Biochemist: The target is LOB domain-containing protein 9 from Arabidopsis thaliana.

Its sequence is: MDVSRVNVKRAPCALCTTKNKRCPKKCDFAPYFPAERKGEYENAHKLFGTSNIIKMMRFASKDKQRDMLASSILMEGDAWKKDPARGGFGMIQKLKWQIELRKIYLNELKEKIKVEKEKTELRL

The starting minibinder is: MKLSLKEQVKEVGKEIKSLEKQEIEASKISLFLHIIQHLLAGGDKAAKRKFMAFAKALQKKIETSSVAKSKKAQAILAEIKKELAK

Here is the predicted structure of the unmutated complex.
Amino acid sequence: MDVSRVNVKRAPCALCTTKNKRCPKKCDFAPYFPAERKGEYENAHKLFGTSNIIKMMRFASKDKQRDMLASSILMEGDAWKKDPARGGFGMIQKLKWQIELRKIYLNELKEKIKVEKEKTELRL
Amino acid sequence: MKLSLKEQVKEVGKEIKSLEKQEIEASKISLFLHIIQHLLAGGDKAAKRKFMAFAKALQKKIETSSVAKSKKAQAILAEIKKELAK
């Protein structure tokens, strides 16, 4: 028996994989969270939880809305440390600037400690 | 009480970690607000009804977050209040 015609099944989508569930052939989430984006999905899962991602996706009623929402979810999960400006909230940008300013101040304190050590060592 | 330079480094380090934690929460709430705004703009009555139960659960979370005072968050909270009052 030669069944050389192999249907290359797509791998289970990232959402079903994270739930440990069988991914059906017509999975509602596969177009938006495909297996090749599993790493991005895992970051989004850590941030939002799969239950919340499912709830959010179900509130979008149109395919275009779903595409934009899925992109936002994946982008936020993968790159939220870089720039949350995708949501457009100035408060997130303010927090990023505060963190940067405090890191600059931290480095100044460390430099002062280094200078004080050098002064103490030179006293002999 | 006066902190040594080493104690100041430790306290500033704690501050940075706290701010980073706030940024993570704000980013999560930002996405929820974006979704709420998207659903409100969509105009689908059935989606709006399902949304109201979800929006009520989120309202308090948004109000207690670090992004609550943003102009966008305040506008969305006002829309949620209007829809819940109907």
């Amino acid at each position: 028996m030669d069944v050389s015609r192999v249907n290359v099944k797509r791998a289970p989508c990232a959402l079903c994989t994270t739930k440990n569930k069988r991914c059906p052939k017509k999975c509602d989430f596969a177009p938006y969270f495909p297996a090749e984006r599993k790493g991005e999905y895992e970051n989004a899962h850590k941030l939002f939880g799969t239950s919340n991602i499912i709830k959010m996706m179900r509130f979008a009623s149109k395919d275009k809305q779903r595409d934009m929402l899925a992109s936002s979810i994946l982008m936020e999960g993968d790159a939220w440390k870089k720039d949350p400006a995708r949501g457009g909230f100035g408060m997130i940008q303010k927090l990023k600037w505060q963190i940067e300013l405090r890191k600059i101040y931290l480095n100044e304190l460390k430099e002062k400690i280094k200078v004080e050590k050098e002064k103490t060592e030179l006293r002999l | 009480m006066k902190l040594s330079l080493k104690e100041q480094v430790k306290e500033v380090g704690k501050e940075i970690k706290s701010l980073e934690k706030q940024e993570i929460e704000a980013s999560k709430i930002s996405l929820f607000l974006h979704i709420i705004q998207h659903l409100l703009a969509g105009g689908d009555k059935a989606a709006k009804r399902k949304f109201m139960a979800f929006a009520k659960a989120l309202q308090k979370k948004i109000e207690t977050s670090s992004v609550a005072k943003s102009k966008k968050a305040q506008a969305i909270l006002a829309e949620i209040k209007k829809e819940l009052a109907k």

Structural biologist: Every structure and binding effect we discuss is a computed prediction, not a measurement.

Biochemist: What do the binder replacements K28R and D44N do in the first round?

Structural biologist: Predicted affinity is essentially unchanged. Position 28 lies in the binder's first helix and 44 in a loop, but neither version can be placed reliably on the target. The starting design remains the current lead.

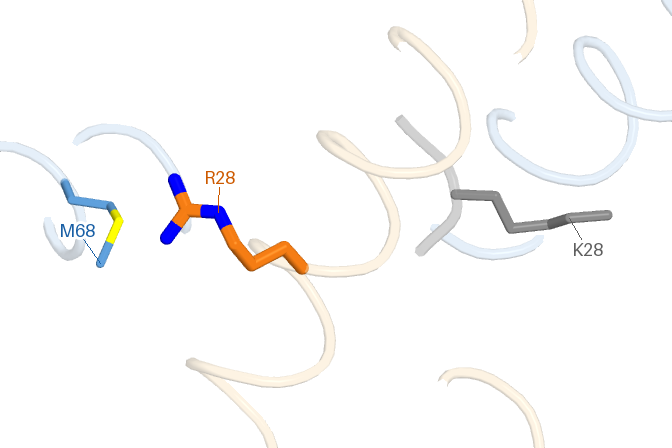
K28R near target M68, with the old binder overlaid on the new pose, the old side chain gray, the new one orange and target residues blue. Each close-up shows one of several predicted models, with close polar atoms joined by dashes; the discussion ignores those that don't recur across predictions.

Biochemist: What about K6W with A26F?

Structural biologist: The score stays about level. Despite the added aromatic rings on the first helix, the binding arrangement remains uncertain, and neither replacement is kept.

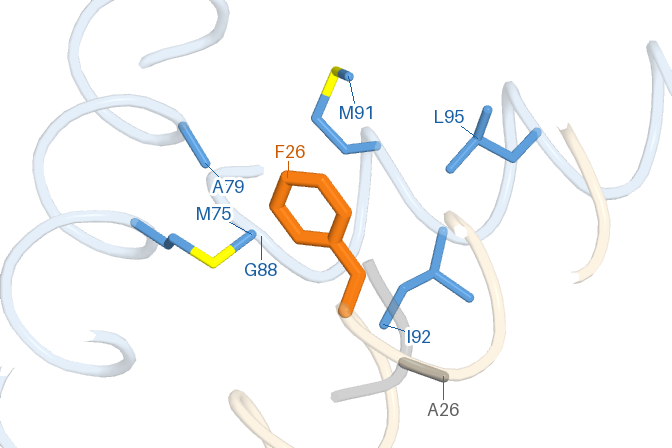
A26F near target M75, M91, I92 and L95, with the old binder overlaid on the new pose.

Biochemist: And S30A with L39K?

Structural biologist: Predicted affinity is far higher, making this the current lead. The binder now has a credible placement, yet neither of these first-helix residues contacts the target consistently. Alanine may stabilize the helix, and lysine may suit an exposed site better than leucine, but their contributions cannot be separated.

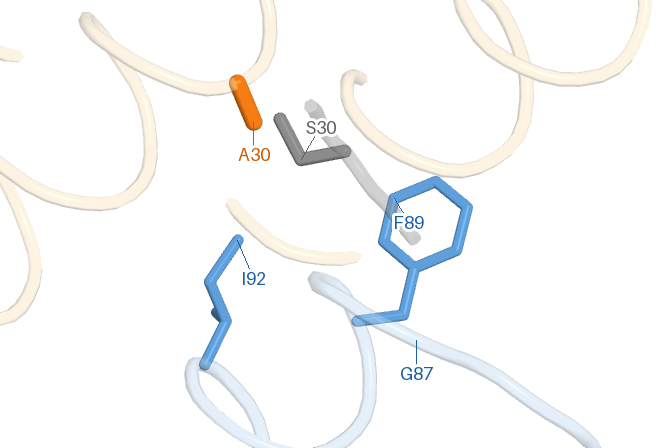
S30A with target G87, F89 and I92.

Biochemist: How does I29K fare on that background?

Structural biologist: The modelled interface improves greatly, and the replacement is carried forward. Isoleucine rests against target S72. Lysine lies along target S71, S72 and M75, with a hydrogen bond to S71 and a backbone hydrogen bond to S72. Its long hydrocarbon stem and polar tip plausibly suit this mixed surface. Next door, binder K28 gains contact with target M68.

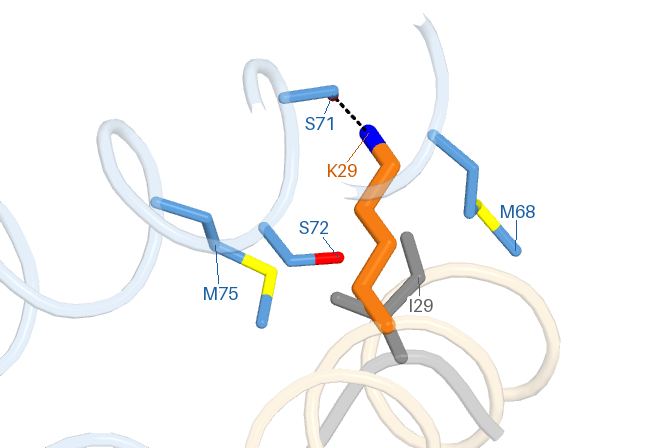
I29K with target M68, S71, S72 and M75.

Biochemist: What happens with F32H and L33I, further along that helix?

Structural biologist: The pair is predicted to diminish binding and is dropped. Histidine keeps target M68 and L69 and hydrogen-bonds to S72, but loses Q65. Isoleucine keeps target F48 and E76 while trading S72 for M56 and I73. Binder K29 also loses its backbone hydrogen bond. A more polar ring or altered branching could disturb the fit, and either replacement may be responsible.

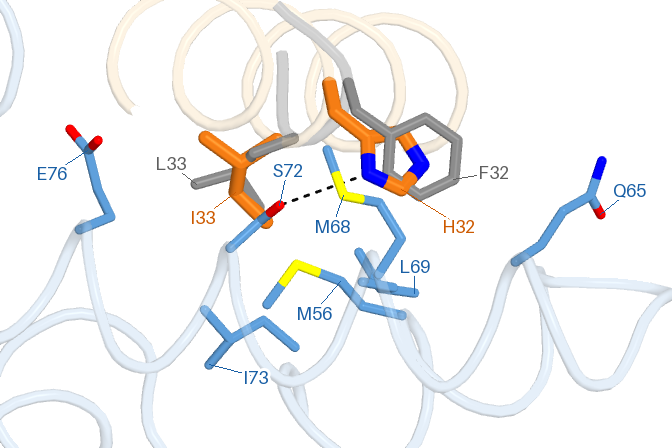
F32H and L33I among target M56, Q65, M68, L69, S72, I73 and E76.

Biochemist: What does A26W do?

Structural biologist: The modelled interface deteriorates sharply, so alanine stays. Alanine only grazes target M75, M91, I92 and L95, whereas tryptophan presses against these plus A79 and G88. Meanwhile, binder E20 and E23 lose target I99, and binder A57 loses target F89. The bulky ring may wedge the surfaces apart. The earlier A26F tells us little, since that background has no reliable fit to disrupt.

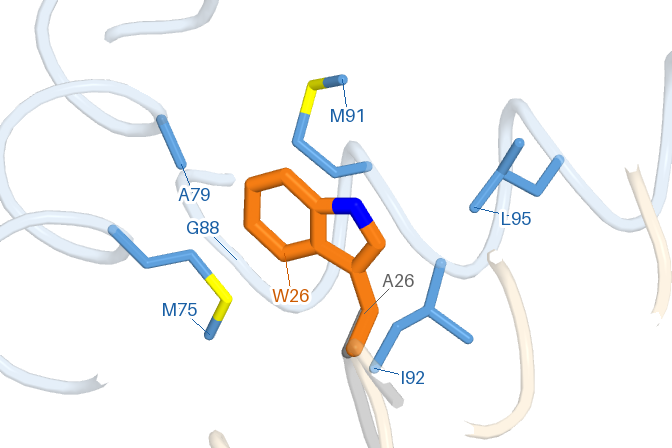
A26W among target M75, A79, G88, M91, I92 and L95.

Biochemist: How about K39M with K61Y?

Structural biologist: Predicted binding hardly moves, and both lysines stay. Methionine leans on target F59 just as lysine does. On the binder's second helix, tyrosine preserves the contact with target F89 and the hydrogen bond to Q93, while packing replaces a backbone hydrogen bond at K96. The new residues seem to do much the same jobs.

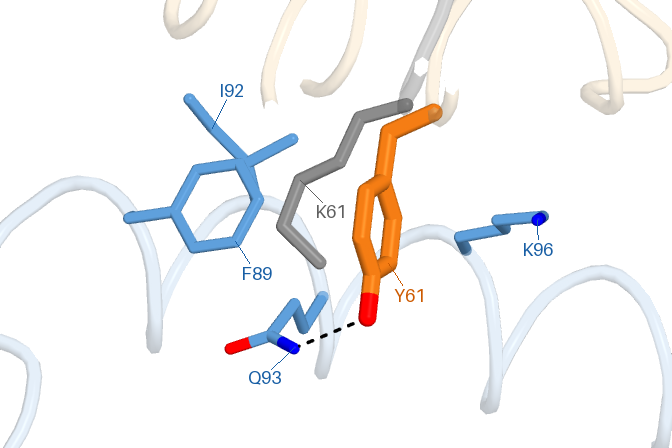
K61Y with target F89, I92, Q93 and K96.

Biochemist: And Q37F, back on the first helix?

Structural biologist: Predicted affinity is much lower, so the current lead stands. Glutamine skims target F48 and M56, and phenylalanine skims only M56. Binder K28 loses target M68, and binder T64 loses its hydrogen bond to target K96, although other contacts form. The rigid ring may shift the binder, but the local contacts do not explain so large a drop.

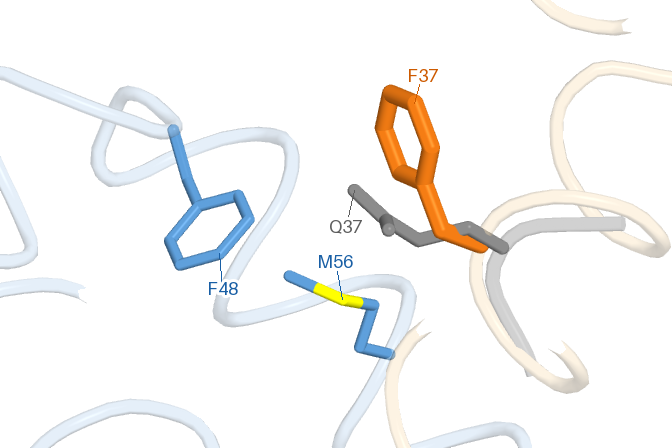
Q37F beside target F48 and M56.

Biochemist: What comes of S27V?

Structural biologist: It roughly ties by the score and is not kept. Valine sits more snugly against target I92 than serine does, but binder E23 loses contact with target K96, possibly offsetting the gain.

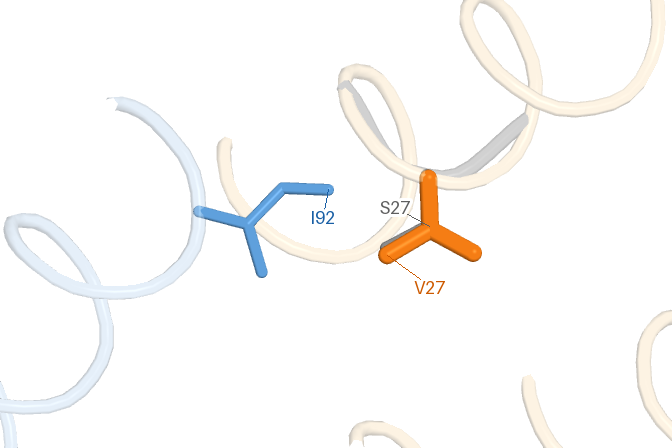
S27V beside target I92.

Biochemist: What about L19H together with A26K?

Structural biologist: That design is far inferior by the score and is discarded. In the current lead, binder L19 rests on target Q98 and I99, and binder A26 faces a hydrophobic patch. After the replacements, no dependable placement remains. Putting polar or charged groups against these largely nonpolar surfaces is probably costly, though neither change can be blamed individually.

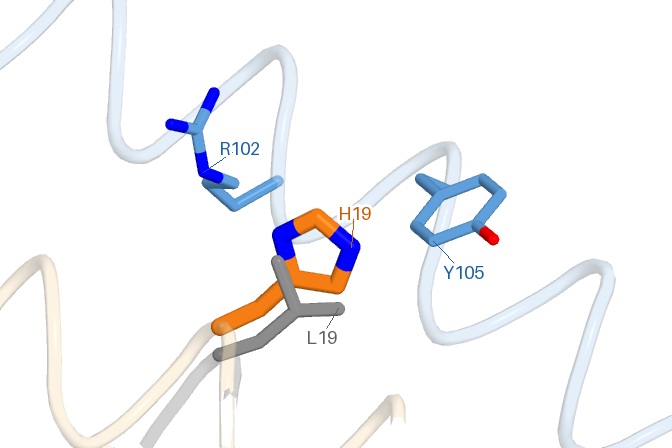
L19H near target R102 and Y105, with the old binder overlaid on the new pose.

Biochemist: How does E23F compare?

Structural biologist: It is predicted to boost binding and joins the current lead. Glutamate at this first-helix site lies against target L95, K96 and I99. Phenylalanine keeps those and adds I92, and its ring likely suits that greasy surface better than a carboxylate. The second helix adjusts too: binder L58 moves from target F89 to I92, and binder K61 settles against target Q93 and K96 while losing its backbone hydrogen bond.

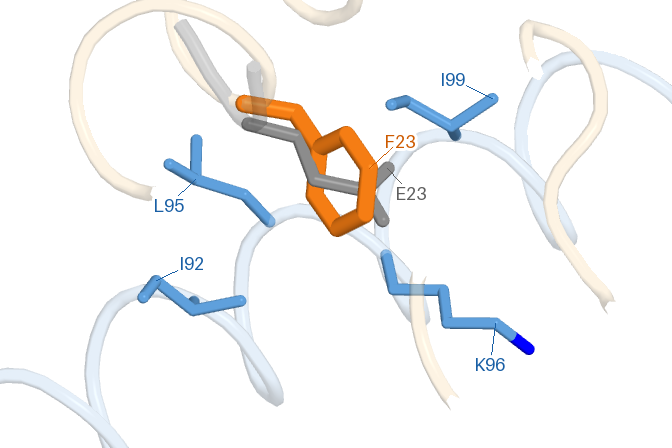
E23F with target I92, L95, K96 and I99.

Biochemist: What does L5Y do, near the binder's N-terminus?

Structural biologist: Predicted affinity is about the same, so leucine stays. Both side chains meet target K112 and I113. Tyrosine also reaches E116, but extra contact at this edge seems to count for little.

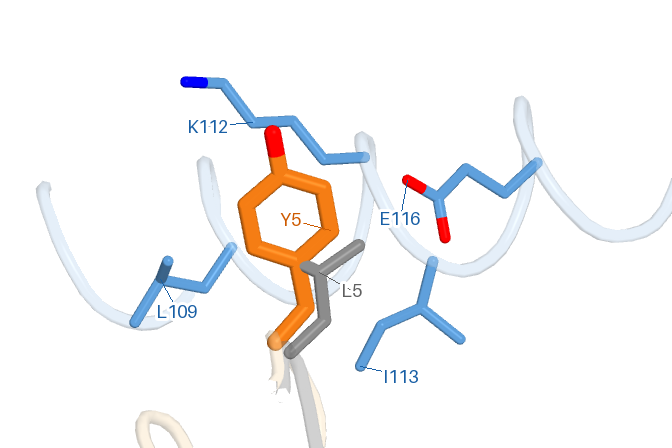
L5Y with target L109, K112, I113 and E116.

Biochemist: And V12A?

Structural biologist: The modelled interface holds steady, and valine is retained. Alanine gives up target R102 but still touches Y105 and L106, suggesting that a small nonpolar residue suffices here.

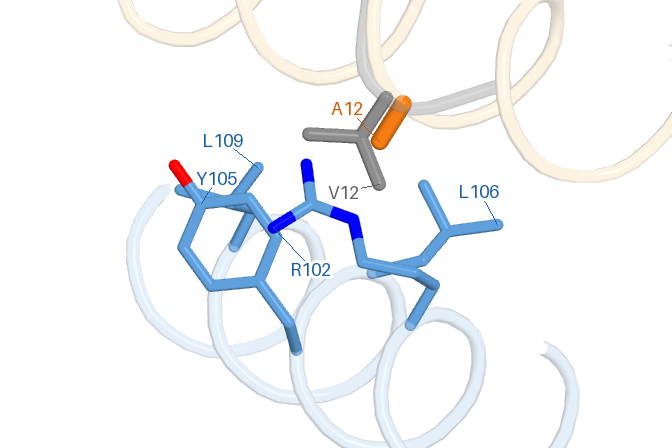
V12A with target R102, Y105, L106 and L109.

Biochemist: What is the result for Q22K?

Structural biologist: It has little effect on predicted binding and is left out. Glutamine and lysine both lean on target L95, presumably through the hydrocarbon portions of their side chains.

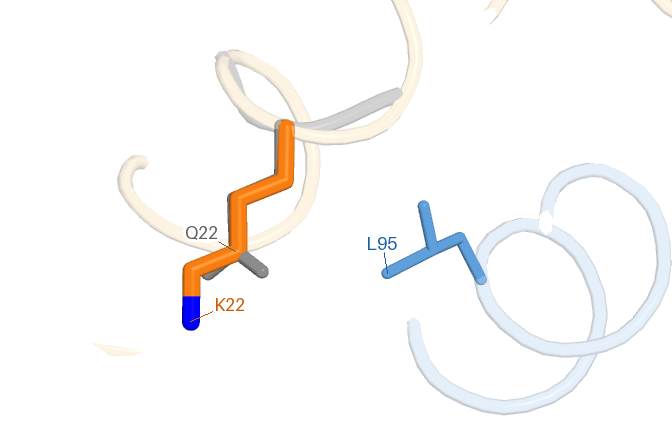
Q22K beside target L95.

Biochemist: How about K6D?

Structural biologist: The score is much the same, and lysine stays. Either residue only brushes target I113, which may be why reversing the charge matters so little.

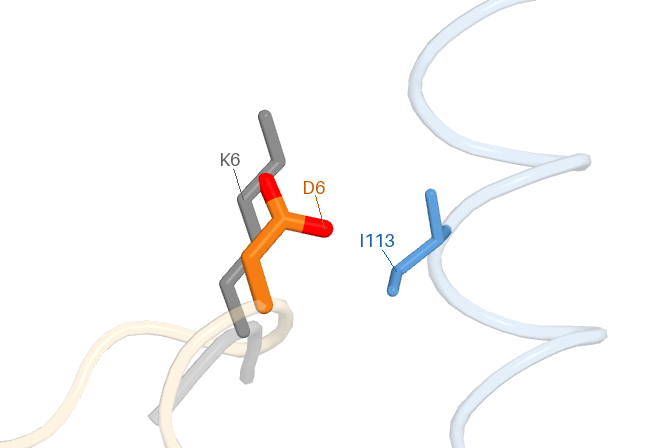
K6D beside target I113.

Biochemist: What happens with E20W?

Structural biologist: Predicted affinity is comparable, so the current lead is unchanged. Glutamate rests against target I99, while tryptophan, despite its size, hardly reaches it. Contacts elsewhere are exchanged without evident benefit.

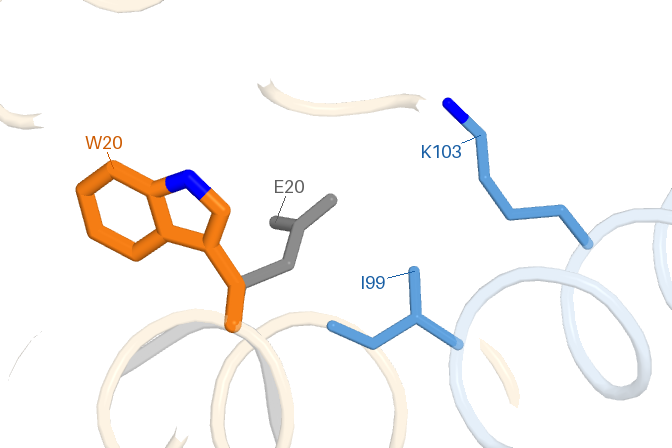
E20W with target I99 and K103.

Biochemist: And Q37M?

Structural biologist: The modelled interface neither improves nor deteriorates appreciably, and glutamine stays. Methionine makes the same glancing approach to target F48 and M56. This suggests that phenylalanine's trouble here comes from its shape more than its hydrophobicity.

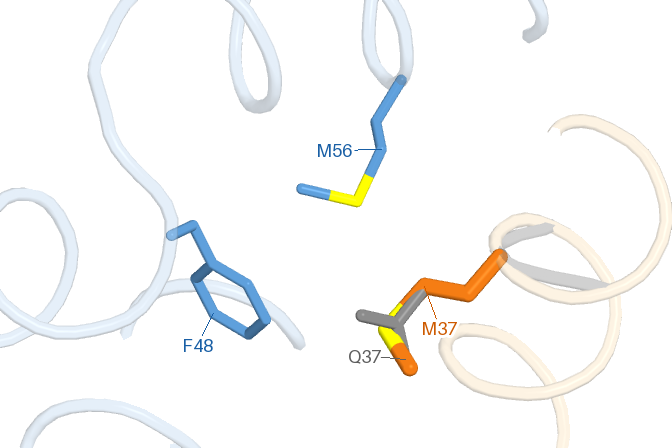
Q37M beside target F48 and M56.

Biochemist: Which design comes out best overall?

Structural biologist: The one carrying E23F, I29K, S30A and L39K, which has far higher predicted affinity than the start and a confidently modelled interface.

Its sequence is: MKLSLKEQVKEVGKEIKSLEKQFIEASKKALFLHIIQHKLAGGDKAAKRKFMAFAKALQKKIETSSVAKSKKAQAILAEIKKELAK

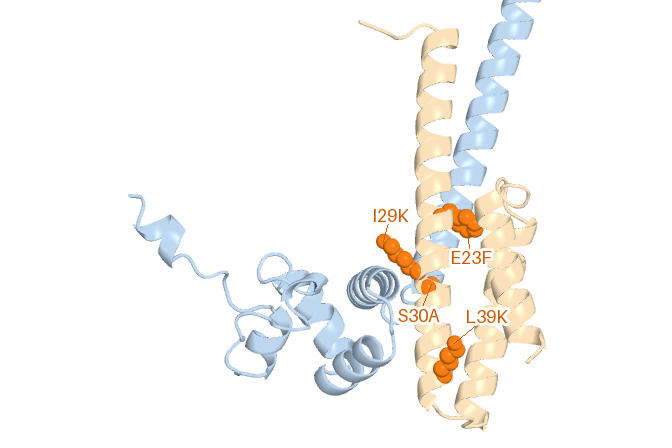
The final complex, with the target pale blue, the binder pale orange and side chains that differ from the start as orange spheres.

Biochemist: So what does this target want from a binder?

Structural biologist: The predictions favor a long helix with a mostly nonpolar face. Binder L5, V9, V12, I16 and L19 follow the target from Q98 to I113, supported by a salt bridge from binder E15 to target R102. Binder F32, L33, I36 and L40 cover the patch around target F48, M56, F59 and L69. From the second helix, F54, A57, L58 and K61 meet the region of target F89 and I92.

The clearest preferences are for lysine at binder position 29, hydrogen-bonding to the target's serines, and phenylalanine at 23, against target I92, L95 and I99. Binder A30 and K39 are favored as a pair. The predictions also favor keeping 26 small and 37 flexible, so avoid large rings there, along with the combinations L19H with A26K and F32H with L33I. Added bulk at 5 or 20 brings no predicted gain.